# Antibody side chains at the surface of proteic killer suppression protein

This site on bacterial proteic killer suppression protein poses a mixed chemical problem. A helical surface bearing tryptophan and small nonpolar residues lies beside polar and charged groups, so a binder must cover hydrophobic surface without stranding charges away from water. The binder here is an antibody Fv. Every structure and outcome below reflects a computational view of the interface, and none is a laboratory measurement.

Target sequence: MELRFKNSKIKKQCEDPKRAQRDFGLRMGTVLTQRVAELWAATCLLDIKFISAARLHRLKGDRKYQYAVDLVNPYRLVFEPLLQDGVEIWDLDRIDIIRIEQVVNYHGK

Starting design: VH: QVQLVQSGAEVKKPGASVKVSCKASGYTSIFSVVNWVRQAPGQGLEWMGEIFPVNGNTYYDEKFQGRVTMTRDTSISTAYMELSRLRSDDTAVYYCARLEFGKPRSFDYWGQGTTVTVSS VL: DIQMTQSPSFLSASVGDRVTITCRASQSIYEFLAWYQQKPEKAPKRLIYKASNLDSGVPSRFSGSGSGTEFTLTISSLQPEDFATYYCQQYRSRPRTFGQGTKLEIK

Binder residues carry the prefix VH or VL, and unprefixed residues belong to the target. Numbering is sequential along each chain and follows no antibody scheme. Each step edits the parent, the best design so far.

1. Grafting VH S29F, VH F31E, VH N55H and VH K103R onto the starting design greatly loosens its predicted grip. In the parent, VH F31 rests against C14, E15, T33, V36, A37 and W40, VH N55 hydrogen-bonds to Q34, VH S29 grazes W40, and VH K103 has no stable partner. The variant cannot be placed reliably. A carboxylate facing nonpolar surface and E15 is a plausible liability, although no edit is isolated.

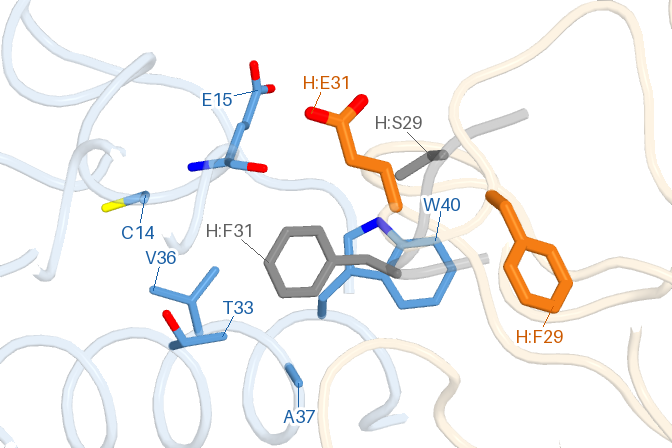
VH F31E and VH S29F near C14, E15, T33, V36, A37 and W40, with old side chains gray, new ones orange and target residues blue. The close-ups each come from a single predicted structure, whose polar contacts are dashed; the description keeps to bonds found in a majority of the models.

2. As far as predicted binding goes, VH V54F is about neutral. The valine skims T33 and A37, whereas the larger ring settles against A37. VH F101 gains contact with L3 and W40, and VH F31 gains a backbone hydrogen bond to W40, but VH F31 leaves C14 and VH E100 loses its hydrogen bond to W40. These changes may cancel, and the parent stays.

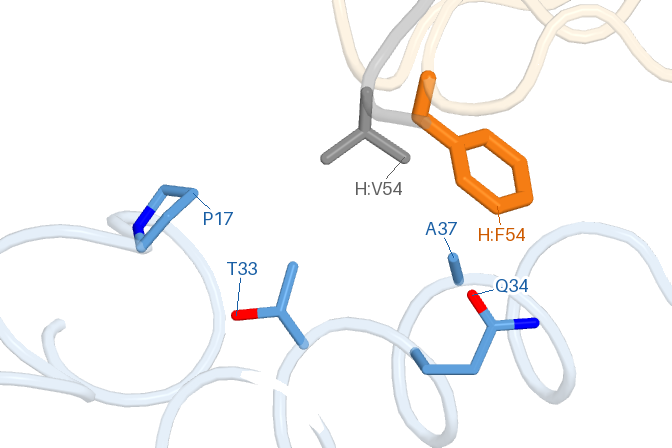
VH V54F with target P17, T33, Q34 and A37.

3. Against the target, the VL K50Y variant is predicted to perform far worse than the parent. The lysine forms a salt bridge with D96 and a hydrogen bond to Q84, while the variant finds no dependable orientation. Removing a positive charge beside the aspartate probably contributes, as may the bulk of the ring.

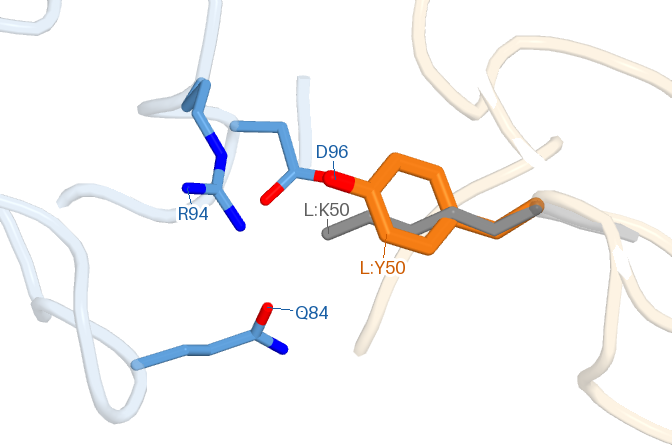
VL K50Y laid onto the parent's pose, with target Q84, R94 and D96.

4. The combined effect of VH V54F, VH L99I, VH R105G and VL F32Y is improved modeled engagement. VL Y32 keeps the ring's contacts with T43, C44 and D96 and adds hydrogen bonds to D96 and the D93 backbone, suggesting that a hydroxyl suits this polar patch. VH I99 reaches W40, which the leucine did not steadily touch, and VH F54 again meets A37. Neither residue at VH 105 makes lasting contact. At W40, VH F101 gains packing and VH E100 loses its hydrogen bond. Credit cannot be assigned to one edit, and all four pass into the new parent.

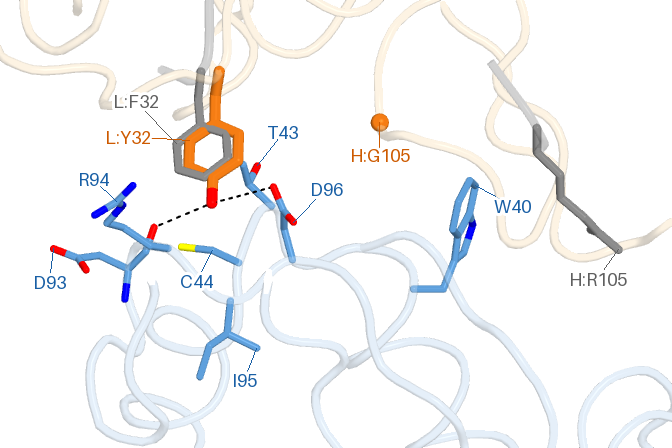
VL F32Y and VH R105G with target W40, T43, C44 and D93 through D96.

5. The edit modeled here is VH E100Y, and it appears to impair binding. The glutamate only brushes W40, and the tyrosine finds no steady partner. VH I30 loses P17 and VH F31 loses T33, so the ring may disturb the neighboring CDR-H1 loop.

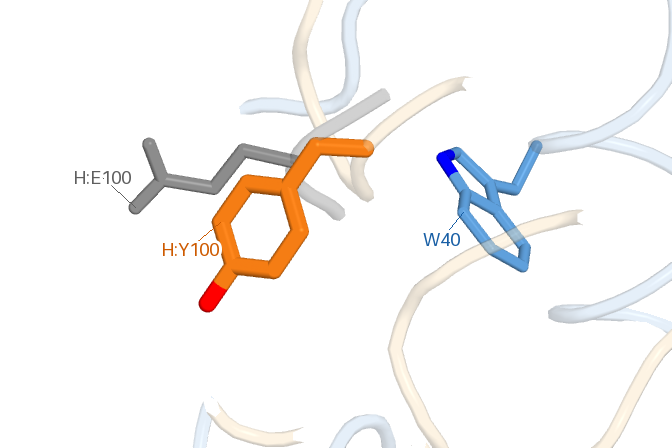
VH E100Y with target W40.

6. For VL Y32I, the prediction is weaker binding. The tyrosine's packing and hydrogen bonds give way to a glancing contact with D96, to which isoleucine offers no polar group. VL R94 gains a hydrogen bond to the A41 backbone, but VL Y30 loses packing with D93, VL Y91 loses packing with T43, and the salt bridge from VL R92 to D47 breaks. The cost seems to spread across VL.

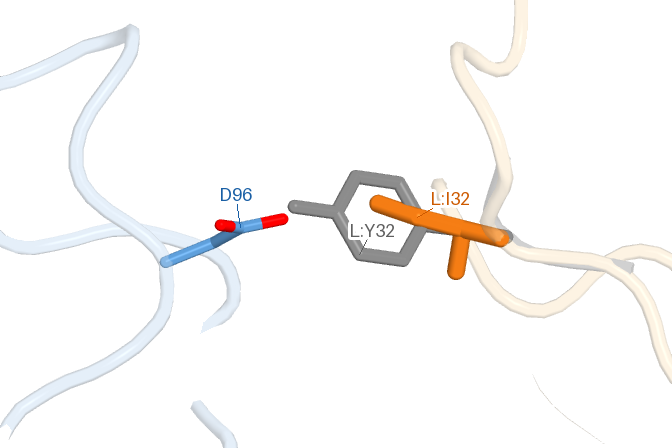
VL Y32I with target D96, the parent laid onto the new pose.

7. Introducing VH P104Y into the parent sharply weakens its computed hold. The proline lightly touches E2, the tyrosine makes no persistent contact, and VL Y32 loses C44. Such small changes hardly explain the result, although proline's restricted backbone may help shape CDR-H3.

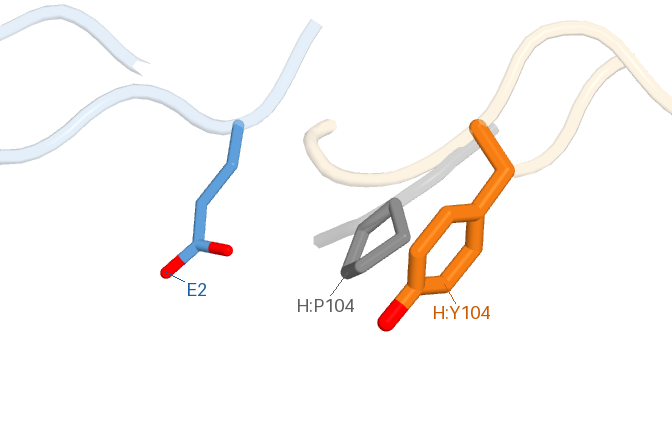
VH P104Y with target E2.

8. For predicted binding, VL R92L is detrimental. The arginine forms a salt bridge with D47, whereas the leucine merely grazes T43. Loss of the charge pair is the simplest reading.

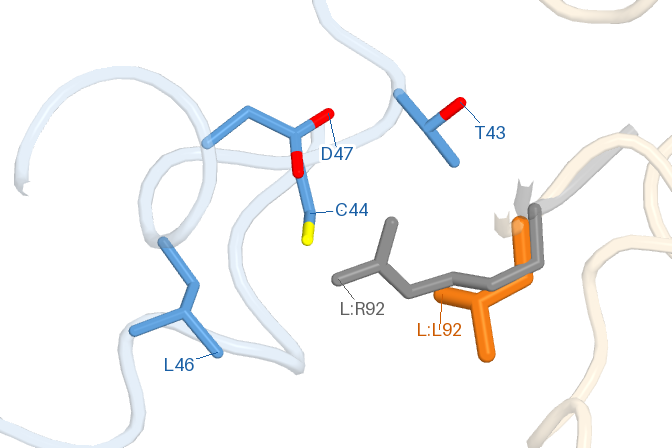
VL R92L with target T43, C44, L46 and D47.

9. The variant carrying VH F52E, VL Y30H, VL R94I and VL R96T is expected to bind far worse than the parent. The packing of VH F52 against A41 disappears, as do the faint contacts of VL R94 with A41 and VL R96 with T43. VL H30 preserves the tyrosine's packing and hydrogen bond at D93. Replacing a ring with a charge beside alanine may be costly, but the edits cannot be separated.

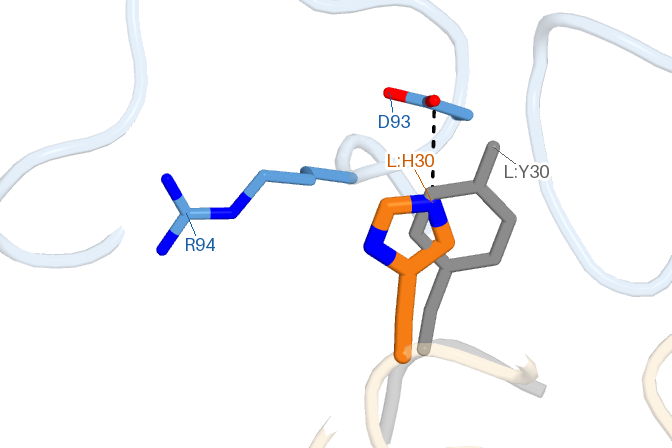
VL Y30H with target D93 and R94.

10. The joint effect of VH F101L, VH K103G, VL Y30L and VL Y32F is greatly reduced predicted engagement. In the parent, VH F101 lies against L3, E15, V36 and W40, VH K103 brushes W40, and both VL tyrosines hydrogen-bond to the patch around D93. No reliable arrangement emerges for the variant. Losing the VH ring and the VL hydroxyls may weaken both regions at once.

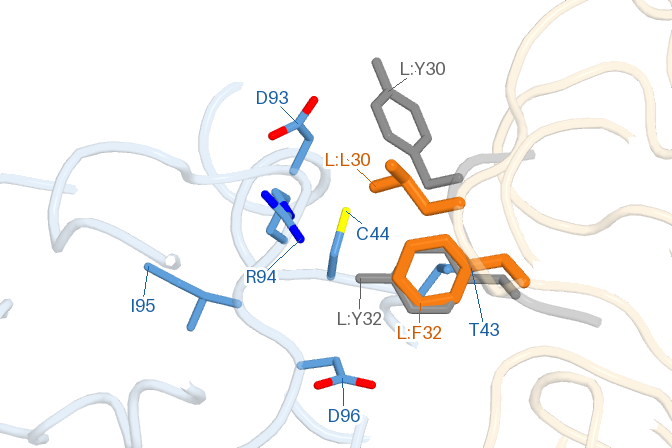
VL Y32F and VL Y30L with target T43, C44 and D93 through D96.

11. Modeled together, VH F31S, VH G102V, VH P104H and VL Y91H appear to impair binding severely. VH F31 had covered E15, T33, A37 and W40, and VL Y91 had met T43 through packing and a backbone hydrogen bond. VH G102 and VH P104 had skimmed the target's N-terminus. The variant's placement is uncertain, so lost aromatic surface and altered loop geometry remain conjectures.

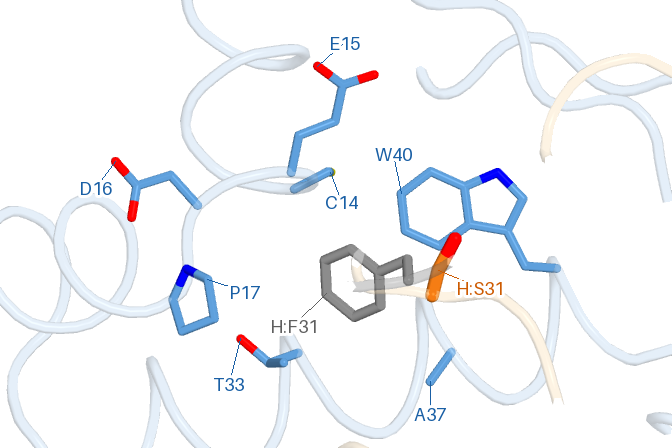
VH F31S with target C14 through P17, T33, A37 and W40.

12. For VL Y32K, the computed verdict is better binding. The lysine gives up the tyrosine's hydrogen bonds and its contacts with T43 and C44, but lies against D96 and forms a salt bridge with it. The pose shifts: VH F52 and VH F54 reach W40, VH F31 trades T33 for D16, and VL Y30 releases D93. Charge pairing, which isoleucine could not supply, and fuller coverage of W40 plausibly outweigh the losses. This variant becomes the parent.

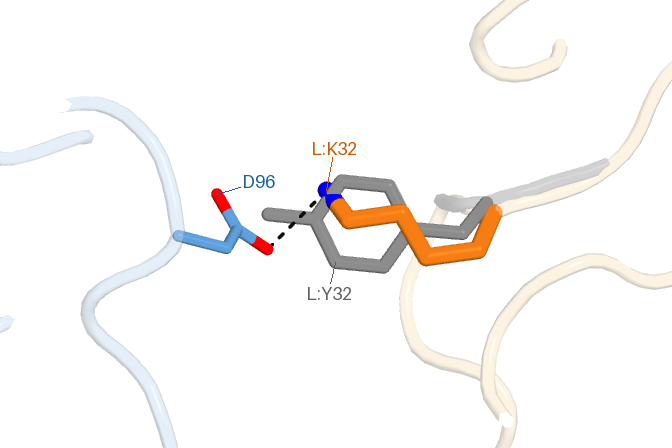
VL Y32K with target D96, the preceding design laid onto the new pose.

13. Placing VH F101Y on this parent greatly loosens its modeled grip. The phenylalanine nestles among F5, C14, E15, V36 and W40. The tyrosine meets L3, E15 and W40 and hydrogen-bonds to E15, but leaves F5, C14 and V36. Although VH F31 trades D16 for T33, V36 and A37, VH F54 loses W40 and VH G102 loses its backbone bond to L3. The hydroxyl seems to fit poorly in this largely nonpolar recess.

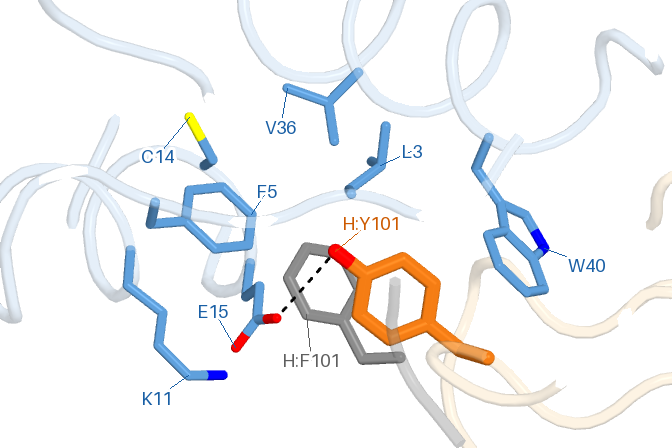
VH F101Y with target L3, F5, K11, C14, E15, V36 and W40.

14. In terms of expected binding, VH F107M is strongly detrimental. Neither side chain steadily touches the target, yet VH F54 loses W40, VH F101 loses C14, and VH F31 shifts as in the previous step. The effect is presumably indirect, perhaps because the ring supports the base of CDR-H3.

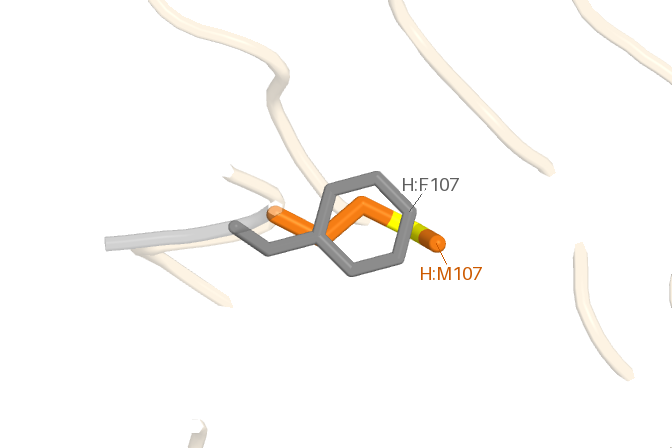
VH F107M, with no target residue close enough to be drawn.

15. The variant combining VH G102F, VH K103S, VL Y30S and VL E31T is predicted to perform far worse than the parent. VH F102 contacts L3, F5, C14, E15 and V36, apparently competing with VH F101, which loses F5. The backbone hydrogen bonds from VH G102 to L3 and VH K103 to W40 vanish, and VH F54 leaves W40. VL S30 skims Q84, whereas the tyrosine lay against R94. VL T31 removes a negative charge near D96, but any benefit fails to rescue the set.

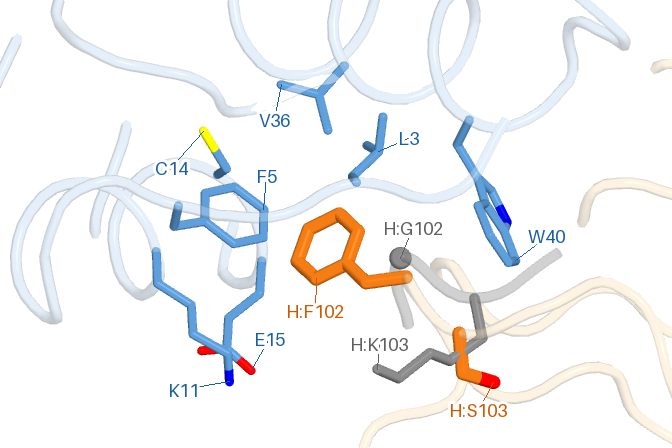
VH G102F and VH K103S with target L3, F5, K11, C14, E15, V36 and W40.

The best design overall comes from step 12 and is predicted to bind far better than the start, from which it differs by VH V54F, VH L99I, VH R105G and VL F32K.

Final design: VH: QVQLVQSGAEVKKPGASVKVSCKASGYTSIFSVVNWVRQAPGQGLEWMGEIFPFNGNTYYDEKFQGRVTMTRDTSISTAYMELSRLRSDDTAVYYCARIEFGKPGSFDYWGQGTTVTVSS VL: DIQMTQSPSFLSASVGDRVTITCRASQSIYEKLAWYQQKPEKAPKRLIYKASNLDSGVPSRFSGSGSGTEFTLTISSLQPEDFATYYCQQYRSRPRTFGQGTKLEIK

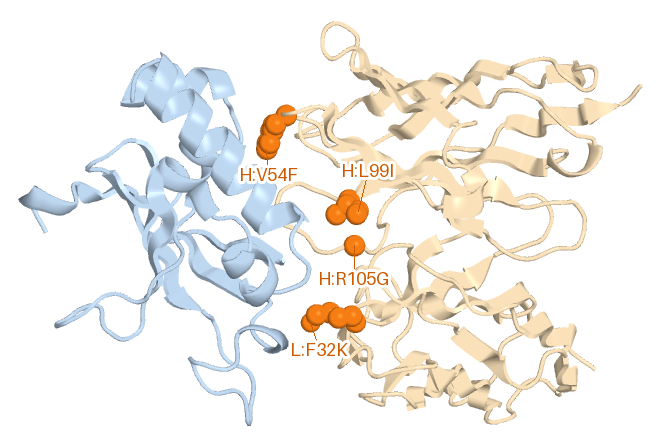
The final complex, with the target pale blue, the binder pale orange and side chains that differ from the start as orange spheres.

The predictions favor hydrophobic coverage of W40, supplied by VH V33, VH F52, VH P53 and VH F54, with VH F31 nearby against E15 and D16. They prefer phenylalanine to tyrosine at VH 101, in the recess lined by F5, C14 and V36. CDR-H3 shape also seems to matter: the favored loop keeps glycine at VH 102, whose backbone pairs with L3, proline at VH 104 and phenylalanine at VH 107.

On the polar side, the predictions favor a partner for D96 at VL 32, with lysine ahead of tyrosine and tyrosine ahead of isoleucine. They also favor retaining VL K50 and VL R92, although both are tested only before the pose shifts, and in the final design they lie near R4 and T43 without their earlier salt bridges. They disfavor tyrosine at VH 100 and VH 104 and, less certainly because the edits come in groups, acidic replacements for VH F31 and VH F52 or bulk at VH 102.